# Stepwise Substitutions in a Nanobody against an Rrf2-Linked NADH-Flavin Reductase

The target was the Rrf2-linked NADH-flavin reductase from *Campylobacter*, and the binder was a nanobody. Residues are numbered sequentially along each chain as shown.

Target: MAAHLVNLLEGTSTRLIVVGGAGTLFVDSKGTMLMDTPDFPAAYMGVVKATAESYFELKGSTNVLWTYVSPAGDYDANGARTGKYVLGGDDLILNSKNESYISYADLALAIIDELKNKKFIQKRFTAVCERA

Starting nanobody: EVQLVESGGGLVQPGGSLRLSCAASGGTSSSAIWGWFRQAPGKEREFVAAIEWAGGETAYADSVKGRFTISADNSKNTAYLQMNSLKPEDTAVYYCAKFGFLSEPDWGQGTLVTVSS

Predicted structure:
């Protein structure tokens, strides 16, 4: 999937935004990814690895203006637009209630802001907001 | 306190099809993964299929590949399992699950699928 898009877009000025998964976010300073934690259910590893593969395919590209977006672990289609998201990079972050939570509306705002701010070209970001 | 309710189970002849649905309600965590599991009498619960909502990536148990298709409509908080070319070995109670990376899976109550002539 990502390899086709990289091949199509290489050398262009087009921004490629990929909303993927949280499995590759780091949970400690030792580089442990969320998907690699001891309590991660093995039954879901196949699908989580497939999603993570897109991230690693993008990360290897230097000629596409990609940004990978890892939603919070709880990505809420029905959540309120608070307008007050907090950005992170490659590390799992939590809101003030210690939740990995983002609404669709606030993640959409974060993506729109990234298109303007260009902070995460060829990088990954994550975001959390408060549950309203 | 997410509640999952499966539906669509029933009696079907070998070679037939059924479509299972799982609707989530309550203080819904969006959760990153929908899963389907099944348990035949006297056997352990086994994995059937999973879909990661964001990327649409799927995984299937070998015994159902090519016959079953998982899908989801996350705006409706609903997952589906299309089961084709059903065999007597597919007889089981089918459970849906939602998994968030930081919490235990939420499980449904199950819906019975019986494949018999």
């Amino acid at each position: 999937m990502a390899a086709h898009l990289v091949n199509l877009l290489e050398g262009t000025s087009t921004r490629l935004i990929v909303v993927g998964g949280a499995g590759t976010l780091f949970v400690d300073s030792k580089g442990t990814m969320l998907m690699d934690t001891p309590d991660f259910p093995a039954a879901y590893m196949g699908v989580v690895k497939a999603t993570a593969e897109s991230y690693f395919e993008l990360k290897g590209s230097t000629n596409v203006l990609w940004t990978y977006v890892s939603p919070a672990g709880d990505y809420d289609a029905n959540g309120a637009r608070t307008g007050k998201y907090v950005l992170g990079g490659d590390d799992l972050i939590l809101n003030s209630k210690n939740e990995s939570y983002i609404s669709y509306a606030d993640l959409a705002l974060a993506i729109i802001d990234e298109l303007k701010n260009k902070k995460f070209i060829q990088k990954r970001f994550t975001a959390v907001c408060e549950r309203a | 306190e997410v509640q999952l309710v499966e539906s669509g189970g029933g009696l079907v002849q070998p070679g037939g099809s059924l479509r299972l649905s799982c609707a989530a309600s309550g203080g819904t965590s969006s959760s990153a993964i929908w899963g389907w599991f099944r348990q035949a009498p006297g056997k352990e619960r086994e994995f059937v299929a999973a879909i990661e909502w964001a990327g649409g990536e799927t995984a299937y148990a070998d015994s159902v590949k090519g016959r079953f298709t998982i899908s989801a409509d996350n705006s409706k908080n609903t997952a589906y399992l299309q089961m084709n070319s059903l065999k007597p070995e597919d007889t089981a109670v089918y459970y849906c699950a939602k998994f968030g990376f930081l919490s235990e899976p939420d499980w449904g109550q199950g819906t019975l699928v019986t494949v018999s002539s």

All structures and outcomes described here were computed, so each outcome is a predicted change in binding, not a measured one, and whether any of these designs really binds is unknown.

## W53S and L102H

The first round changed the starting nanobody, the first parent, in CDR2 (W53S) and CDR3 (L102H). Under W53S and L102H, binding to the target was predicted to be worse. Neither the parent nor the variant had a reliably modelled position on the target, so no contacts can account for the result. Both substitutions replaced a large, mostly nonpolar side chain with a more polar one, which may have cost hydrophobic contact. The parent was retained.

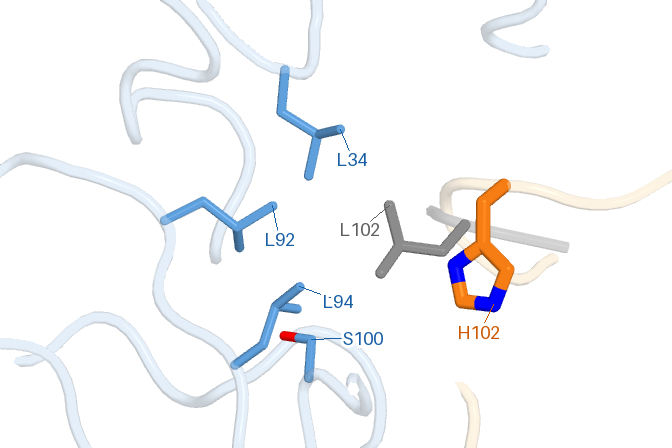
L102H in close-up, with the old side chain in gray, the new one in orange and target residues, including Leu34, Leu92 and Ser100, in blue. Here and below, any dashes link polar atoms that lie close in one sampled model; only those that persist from model to model count as bonds in the text.

## A54L and F101H

This round paired A54L in CDR2 with F101H in CDR3. Under A54L and F101H, the interface with the target was predicted to become weaker. Again no dependable pose was available before or after, and the contacts are silent on the cause. Histidine is more polar than phenylalanine, which may have mattered, but the enlarged residue 54 could equally have been responsible. Neither substitution was kept.

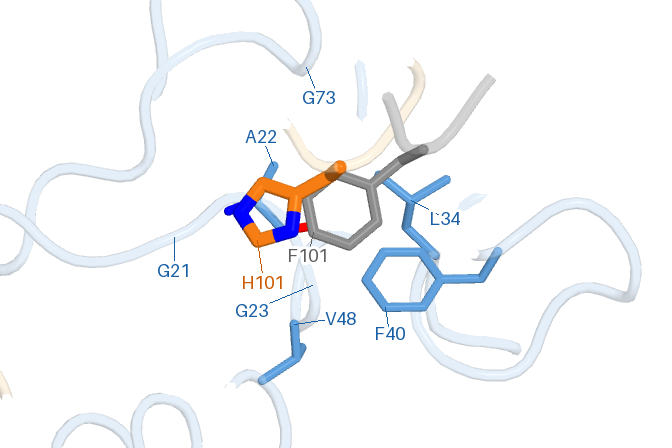
F101H in close-up, with target residues including Leu34, Phe40 and Val48.

## G35S

A single substitution, G35S, was made at the end of CDR1. The G35S variant was predicted to bind the target far better. The parent had no trustworthy pose, whereas the variant had one in which the binder's Ser35 formed a hydrogen bond to the target's Tyr44 and packed against it. Glycine has no side chain to offer, so the small polar group of serine probably supplied a useful partner for this tyrosine. G35S was carried forward into the new parent.

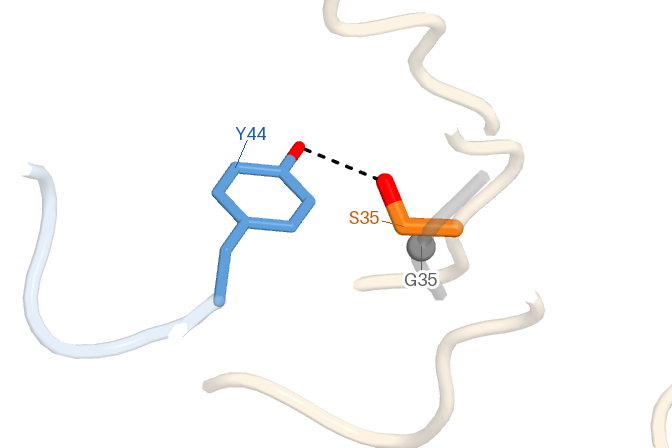
G35S in close-up, with target residue Tyr44.

## L102I

Residue 102 in CDR3 was revisited with L102I. Under L102I, binding to the target was predicted to be essentially unaffected. In the parent, Leu102 packed against the target's Leu34, Leu92 and Ser100. Ile102 kept the last two contacts but lost Leu34, and the binder's Ser30 lost its packing on Asp76. The two side chains are similar in size and equally nonpolar, which may explain why so little changed. The parent kept Leu102.

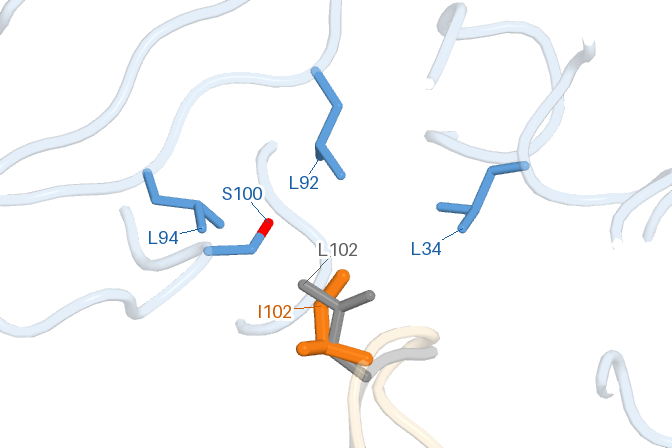
L102I in close-up, with target residues including Leu34, Leu92 and Ser100.

## I51V and F99L

This round combined I51V in CDR2 with F99L in CDR3. Under I51V and F99L, the interface with the target was predicted to become much weaker. In the parent, Phe99 packed against Phe40, Pro41 and Tyr44 of the target, while Ile51 made only slight contact with Val47. The variant had no reliable pose. Loss of the aromatic ring at position 99 is a plausible cause, given the aromatic residues it faced, but the pair cannot be separated. Both substitutions were dropped.

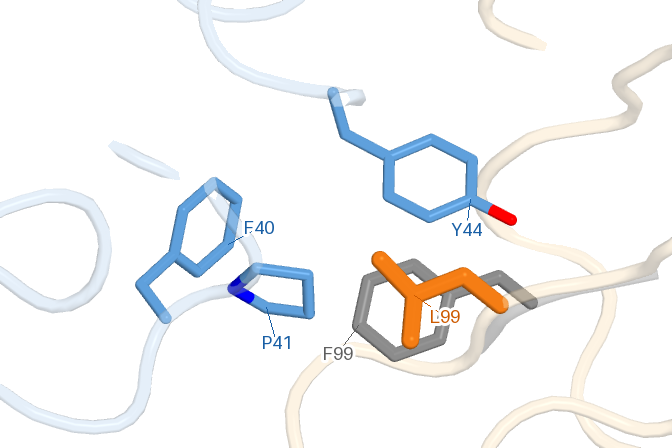
F99L in close-up, with target residues Phe40, Pro41 and Tyr44.

## F99E and L102V

Two CDR3 residues were changed together, F99E and L102V. The F99E and L102V variant was predicted to bind the target far worse. The parent's Phe99 again lay against Phe40, Pro41 and Tyr44, and Leu102 against Leu34, Leu92 and Ser100; no dependable pose survived the changes. A negative charge is poorly suited to the largely nonpolar surroundings of residue 99, which may have been the larger fault, although the shorter valine could have contributed. The parent was unchanged.

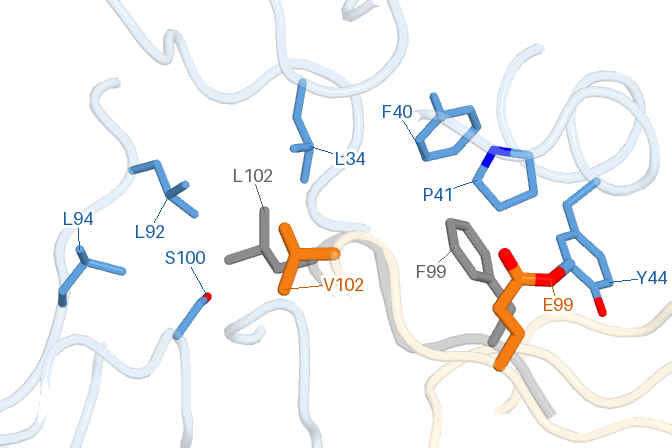
F99E and L102V in close-up, with target residues including Leu34, Phe40, Tyr44 and Leu92.

## E52T and F101W

This round joined E52T in CDR2 to F101W in CDR3. Under E52T and F101W, binding to the target was predicted to be worse. Glu52 had formed a hydrogen bond to the target's Thr51 and packed on it; Thr52 made only light contact with Val47 and Thr51. Trp101 kept all of the phenylalanine's contacts and added Gly21 and Gly23. Trp53 also gained a hydrogen bond to Tyr104, while Ser30 lost its packing on Asp76. The missing hydrogen bond of Glu52 may have outweighed these gains, but the effects of the two substitutions were not isolated. Neither was retained.

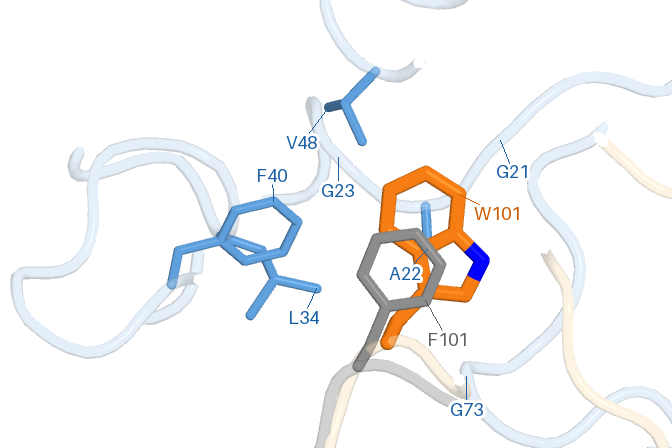
F101W in close-up, with target residues including Ala22, Leu34, Phe40 and Val48.

## S31G and I51L

S31G in CDR1 was tested with I51L in CDR2. Under S31G and I51L, the interface with the target was predicted to become far stronger. Ser31 had only grazed the target's Asp74, whereas the backbone of Gly31 formed a hydrogen bond to it. Leu51 made the same slight contact with Val47 as isoleucine had, and the binder's Asn74 gained packing on Ala77. The flexibility of glycine may have favored the new hydrogen bond, though the share owed to each substitution is unknown. Both entered the new parent.

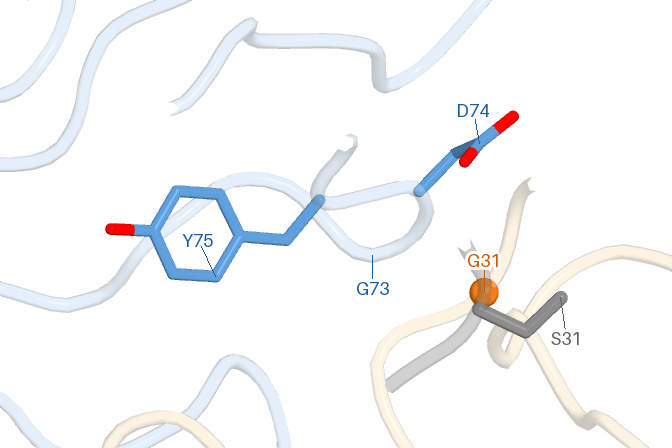
S31G in close-up, with target residues Gly73, Asp74 and Tyr75.

## L51Y and P105R

The next pair was L51Y in CDR2 and P105R in CDR3. The L51Y and P105R variant was predicted to bind the target far worse. At the altered positions little changed: residue 51 still lightly touched Val47, and residue 105 still packed on Tyr44. Elsewhere, Ala50 gained packing on Tyr44 and Trp53 a hydrogen bond to Tyr104, but contacts from Trp53 to Tyr75, Asn74 to Ala77 and Phe101 to Ala22 were lost. These shifts do not clearly explain so large a drop; the bulk of tyrosine may have been poorly accommodated. The parent stood.

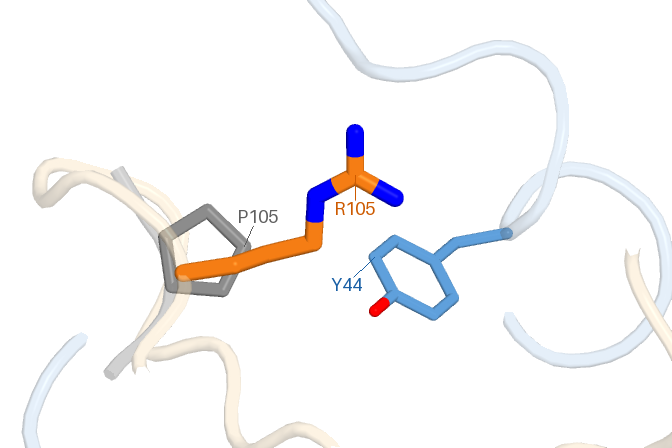
P105R in close-up, with target residue Tyr44.

## G31A and A50Q

This round placed G31A in CDR1 alongside A50Q in CDR2. Under G31A and A50Q, binding to the target was predicted to be far worse. In the parent, the backbone of Gly31 formed a hydrogen bond to Asp74, and Ala50 packed on Val47. The variant had no reliable pose, so the fate of these contacts is uncertain. Glutamine is larger and more polar than alanine, a likely disadvantage beside a valine, but the added methyl group at position 31 may also have contributed. Both were discarded.

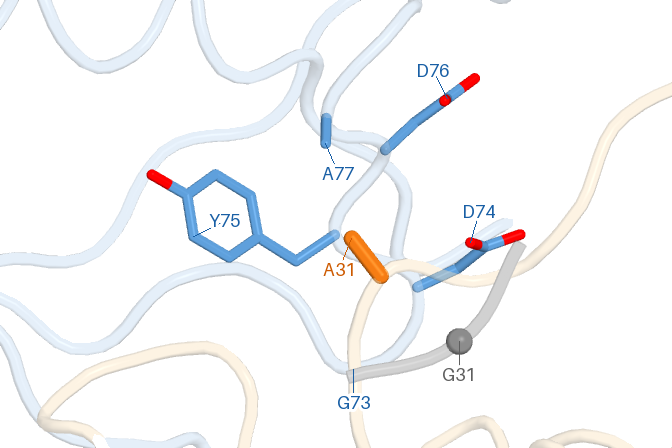
G31A in close-up, laid onto the earlier design's pose, with target residues including Asp74, Tyr75 and Asp76.

## L51I and A54G

Two CDR2 residues were altered, L51I and A54G. Under L51I and A54G, the interface with the target was predicted to become much weaker. Leu51 had touched Val47 only slightly, and Ala54 had packed on Tyr75; the variant lacked a dependable pose. Removing the methyl group of alanine may have cost some packing, yet these modest contacts do not account for the size of the loss. The parent kept Leu51 and Ala54.

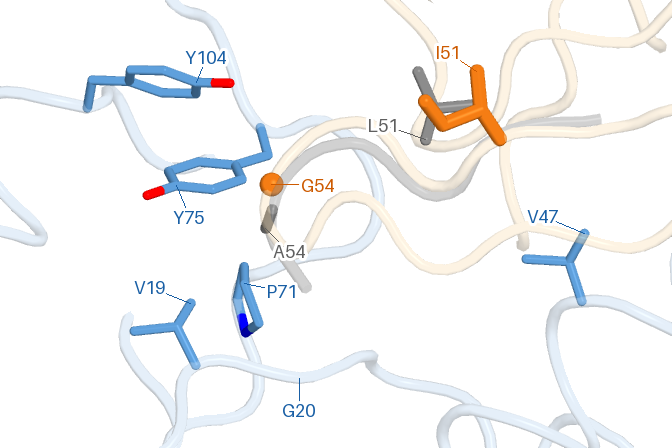
L51I and A54G in close-up, with target residues including Val19, Val47, Pro71 and Tyr75.

## F101W

F101W was now made alone. The F101W variant was predicted to bind the target far worse. Trp101 retained the phenylalanine's packing on Ala22, Leu34, Phe40, Val48 and Gly73, and added Gly23 and Met35. However, the binder's Asn74 lost Ala77, Leu102 lost Leu34 and Pro105 lost Tyr44. The larger side chain may have gained contact locally at the expense of its neighbors. Phe101 stayed in the parent.

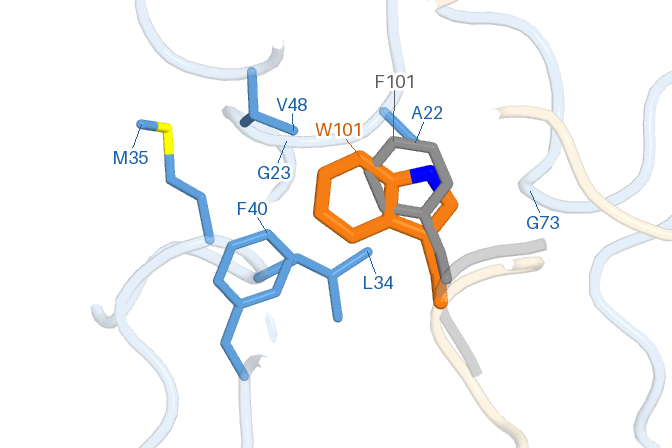
F101W in close-up, with target residues including Leu34, Met35, Phe40 and Val48.

## A54G and G55I

Neighboring CDR2 residues were changed by A54G and G55I. Under A54G and G55I, binding to the target was predicted to be worse. Gly54 gave up the packing of Ala54 on Tyr75 and merely skimmed Val19 and Gly20. Ile55, in place of a glycine that had lightly touched those same two residues, packed on Met1 and formed a backbone-to-backbone hydrogen bond with Val19. Asn74 lost its packing on Ala77. The new contacts evidently did not compensate, though the contacts alone do not show why. The parent was retained.

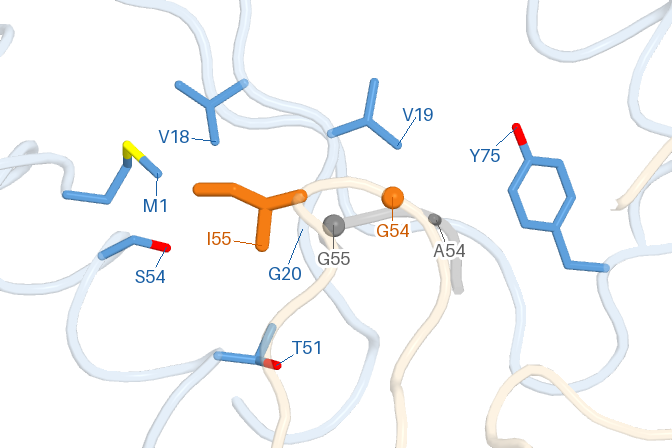
A54G and G55I in close-up, with target residues including Met1, Val19, Gly20 and Tyr75.

## G100I and F101W

F101W returned, this time beside G100I in CDR3. Under G100I and F101W, the interface with the target was predicted to become stronger. Gly100 had only brushed Gly73 and Asp74, whereas Ile100 packed on Asp74. Trp101 showed the same packing as when introduced alone, now with a backbone-to-backbone hydrogen bond to Gly73. Ser29 gained a hydrogen bond to Asp76 and packing on Asn78, and Ser30 a hydrogen bond to Asp74. Contacts from Trp53 to Tyr104, Asn74 to Ala77 and Leu102 to Leu92 were lost. Since tryptophan alone had fared poorly, the benefit appears to depend on Ile100. Both substitutions joined the parent.

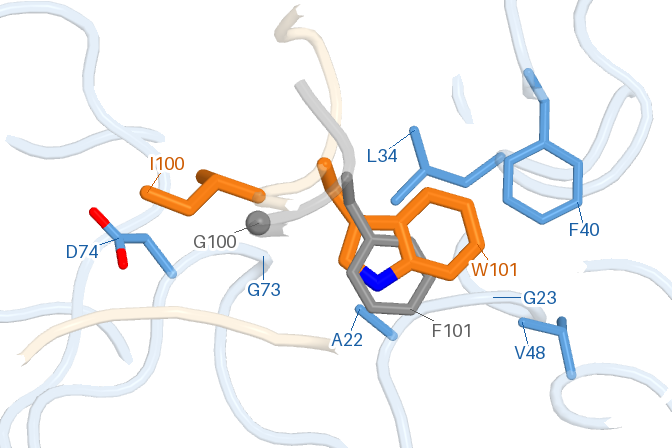
G100I and F101W in close-up, with target residues including Leu34, Phe40, Val48 and Asp74.

## P105Y

P105Y was made alone in CDR3. The P105Y variant was predicted to bind the target worse. Pro105 had only lightly touched Pro41 and Tyr44, and Tyr105 packed on both. Ala50 also gained packing on Tyr44, and Trp53 both packing on and a hydrogen bond to Tyr104. Against this, the backbone of Ser75 lost its hydrogen bond to Asn78. That loss may have contributed, but the contacts do not fully explain the result. Pro105 remained.

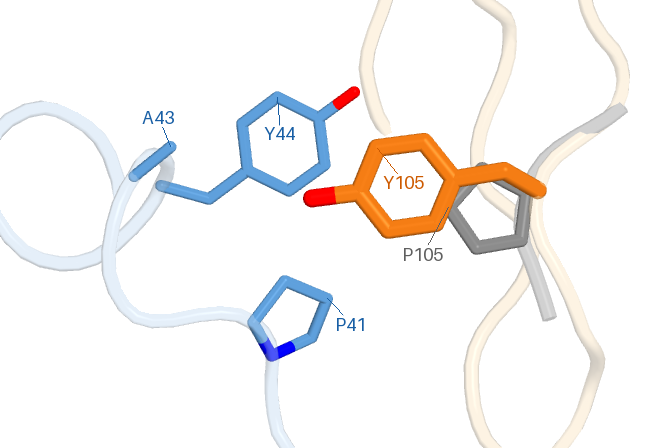
P105Y in close-up, with target residues Pro41, Ala43 and Tyr44.

## A54G and P105R

This round combined A54G in CDR2 with P105R in CDR3. Under A54G and P105R, binding to the target was predicted to be about the same. Ala54 had packed on Pro71 and Tyr75, while Gly54 made only slight contact with Val19, Gly20 and Tyr75. Arg105 packed on Pro41 and Tyr44, which proline had barely reached, and Ile33 lost its packing on Val47. The longer arginine may have offset the contact lost at residue 54. The parent was not replaced.

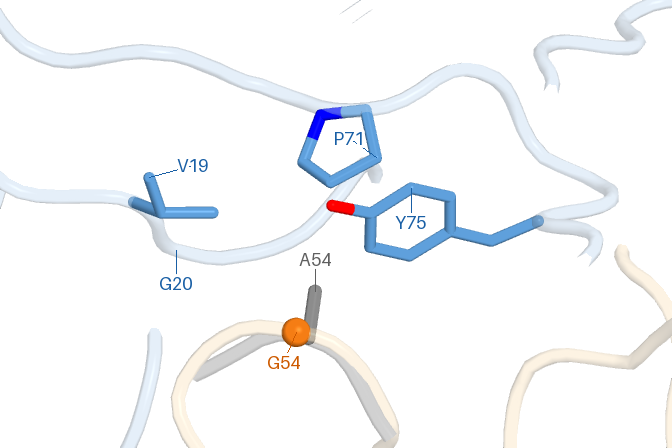
A54G in close-up, with target residues Val19, Gly20, Pro71 and Tyr75.

## I100R and W101F

I100R was tested with W101F, which restored the original phenylalanine. Under I100R and W101F, the interface with the target was predicted to become much weaker. Arg100 kept the packing on Asp74 and added a salt bridge to it. Phe101 lost only Met35 and kept the backbone hydrogen bond to Gly73. Trp53 gained packing on and a hydrogen bond to Tyr104, but Ser29 lost its contacts with Asp76 and Asn78, and Gly31 its backbone hydrogen bond with Tyr75. The losses in CDR1 may have outweighed the opposite-charge pairing. Neither substitution was kept.

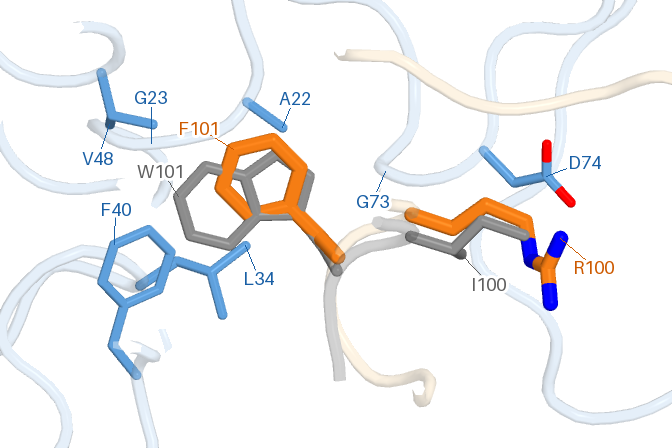
I100R and W101F in close-up, with target residues including Leu34, Met35's neighbor Phe40, Val48 and Asp74.

## S29P and L51P

Prolines were introduced in CDR1 and CDR2 by S29P and L51P. The S29P and L51P variant was predicted to bind the target far worse. Ser29 had formed a hydrogen bond to Asp76 and packed on Asn78, whereas Leu51 had only touched Val47. No reliable pose remained. Proline's side chain cannot form hydrogen bonds and its ring stiffens the backbone, so either replacement could have been harmful. The parent was left as it stood.

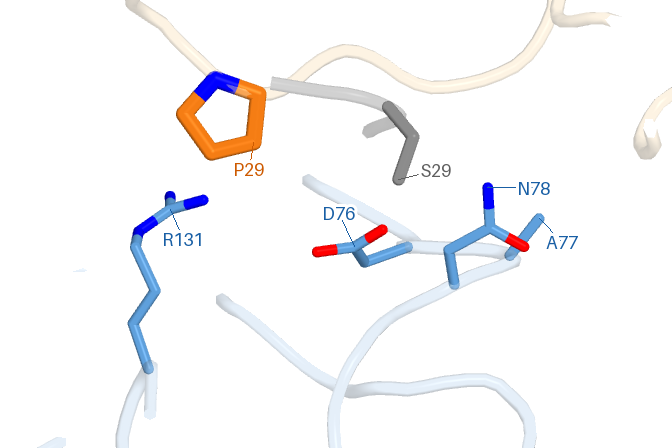
S29P in close-up, laid onto the earlier design's pose, with target residues including Asp76, Ala77 and Asn78.

## The final design

The best design overall was the one produced by G100I and F101W, which also carried G35S, S31G and I51L. It was predicted to bind far better than the starting nanobody, with a confidently modelled interface.

Final nanobody: EVQLVESGGGLVQPGGSLRLSCAASGGTSSGAIWSWFRQAPGKEREFVAALEWAGGETAYADSVKGRFTISADNSKNTAYLQMNSLKPEDTAVYYCAKFIWLSEPDWGQGTLVTVSS

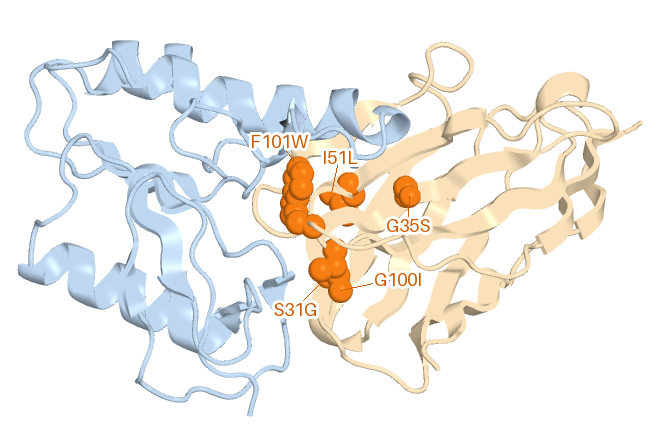
The whole final complex, with the target in pale blue, the binder in pale orange and the side chains that differ from the start as orange spheres.

## What this target wants from a binder

The predictions favor a small polar residue at binder position 35, where serine meets the target's Tyr44; this is the clearest lesson, because G35S was tested alone. They also favor an aromatic residue at 99, against Phe40, Pro41 and Tyr44. Leucine and glutamate there both coincided with large losses, though each came with a second change.

At position 101, a large aromatic side chain fills a mostly nonpolar site around Leu34, Phe40 and Val48, but its neighbor matters: tryptophan was favored beside Ile100 and not beside Gly100. Arginine at 100 did not help despite its salt bridge to Asp74, although Trp101 was changed at the same time. Position 102 suits a nonpolar side chain, with leucine and isoleucine nearly interchangeable.

In CDR1, Ser29, Ser30 and Gly31 offer hydrogen bonds to the strand containing Asp74, Tyr75 and Asp76, and changes at 29 or 31 that risk these are best avoided. In CDR2, the contacts support a small residue at 50 and glutamate at 52, but neither was tested in isolation. Leucine at 51 appears preferable to tyrosine, isoleucine or proline, with the reservation that each was paired and that its contacts are too slight to say why. Positions 54 and 105 look more tolerant, since glycine and arginine there together changed little, yet tyrosine at 105 was disfavored. Above all, added contact at one residue was not a dependable guide: the predictions favor substitutions that leave the neighboring contacts intact.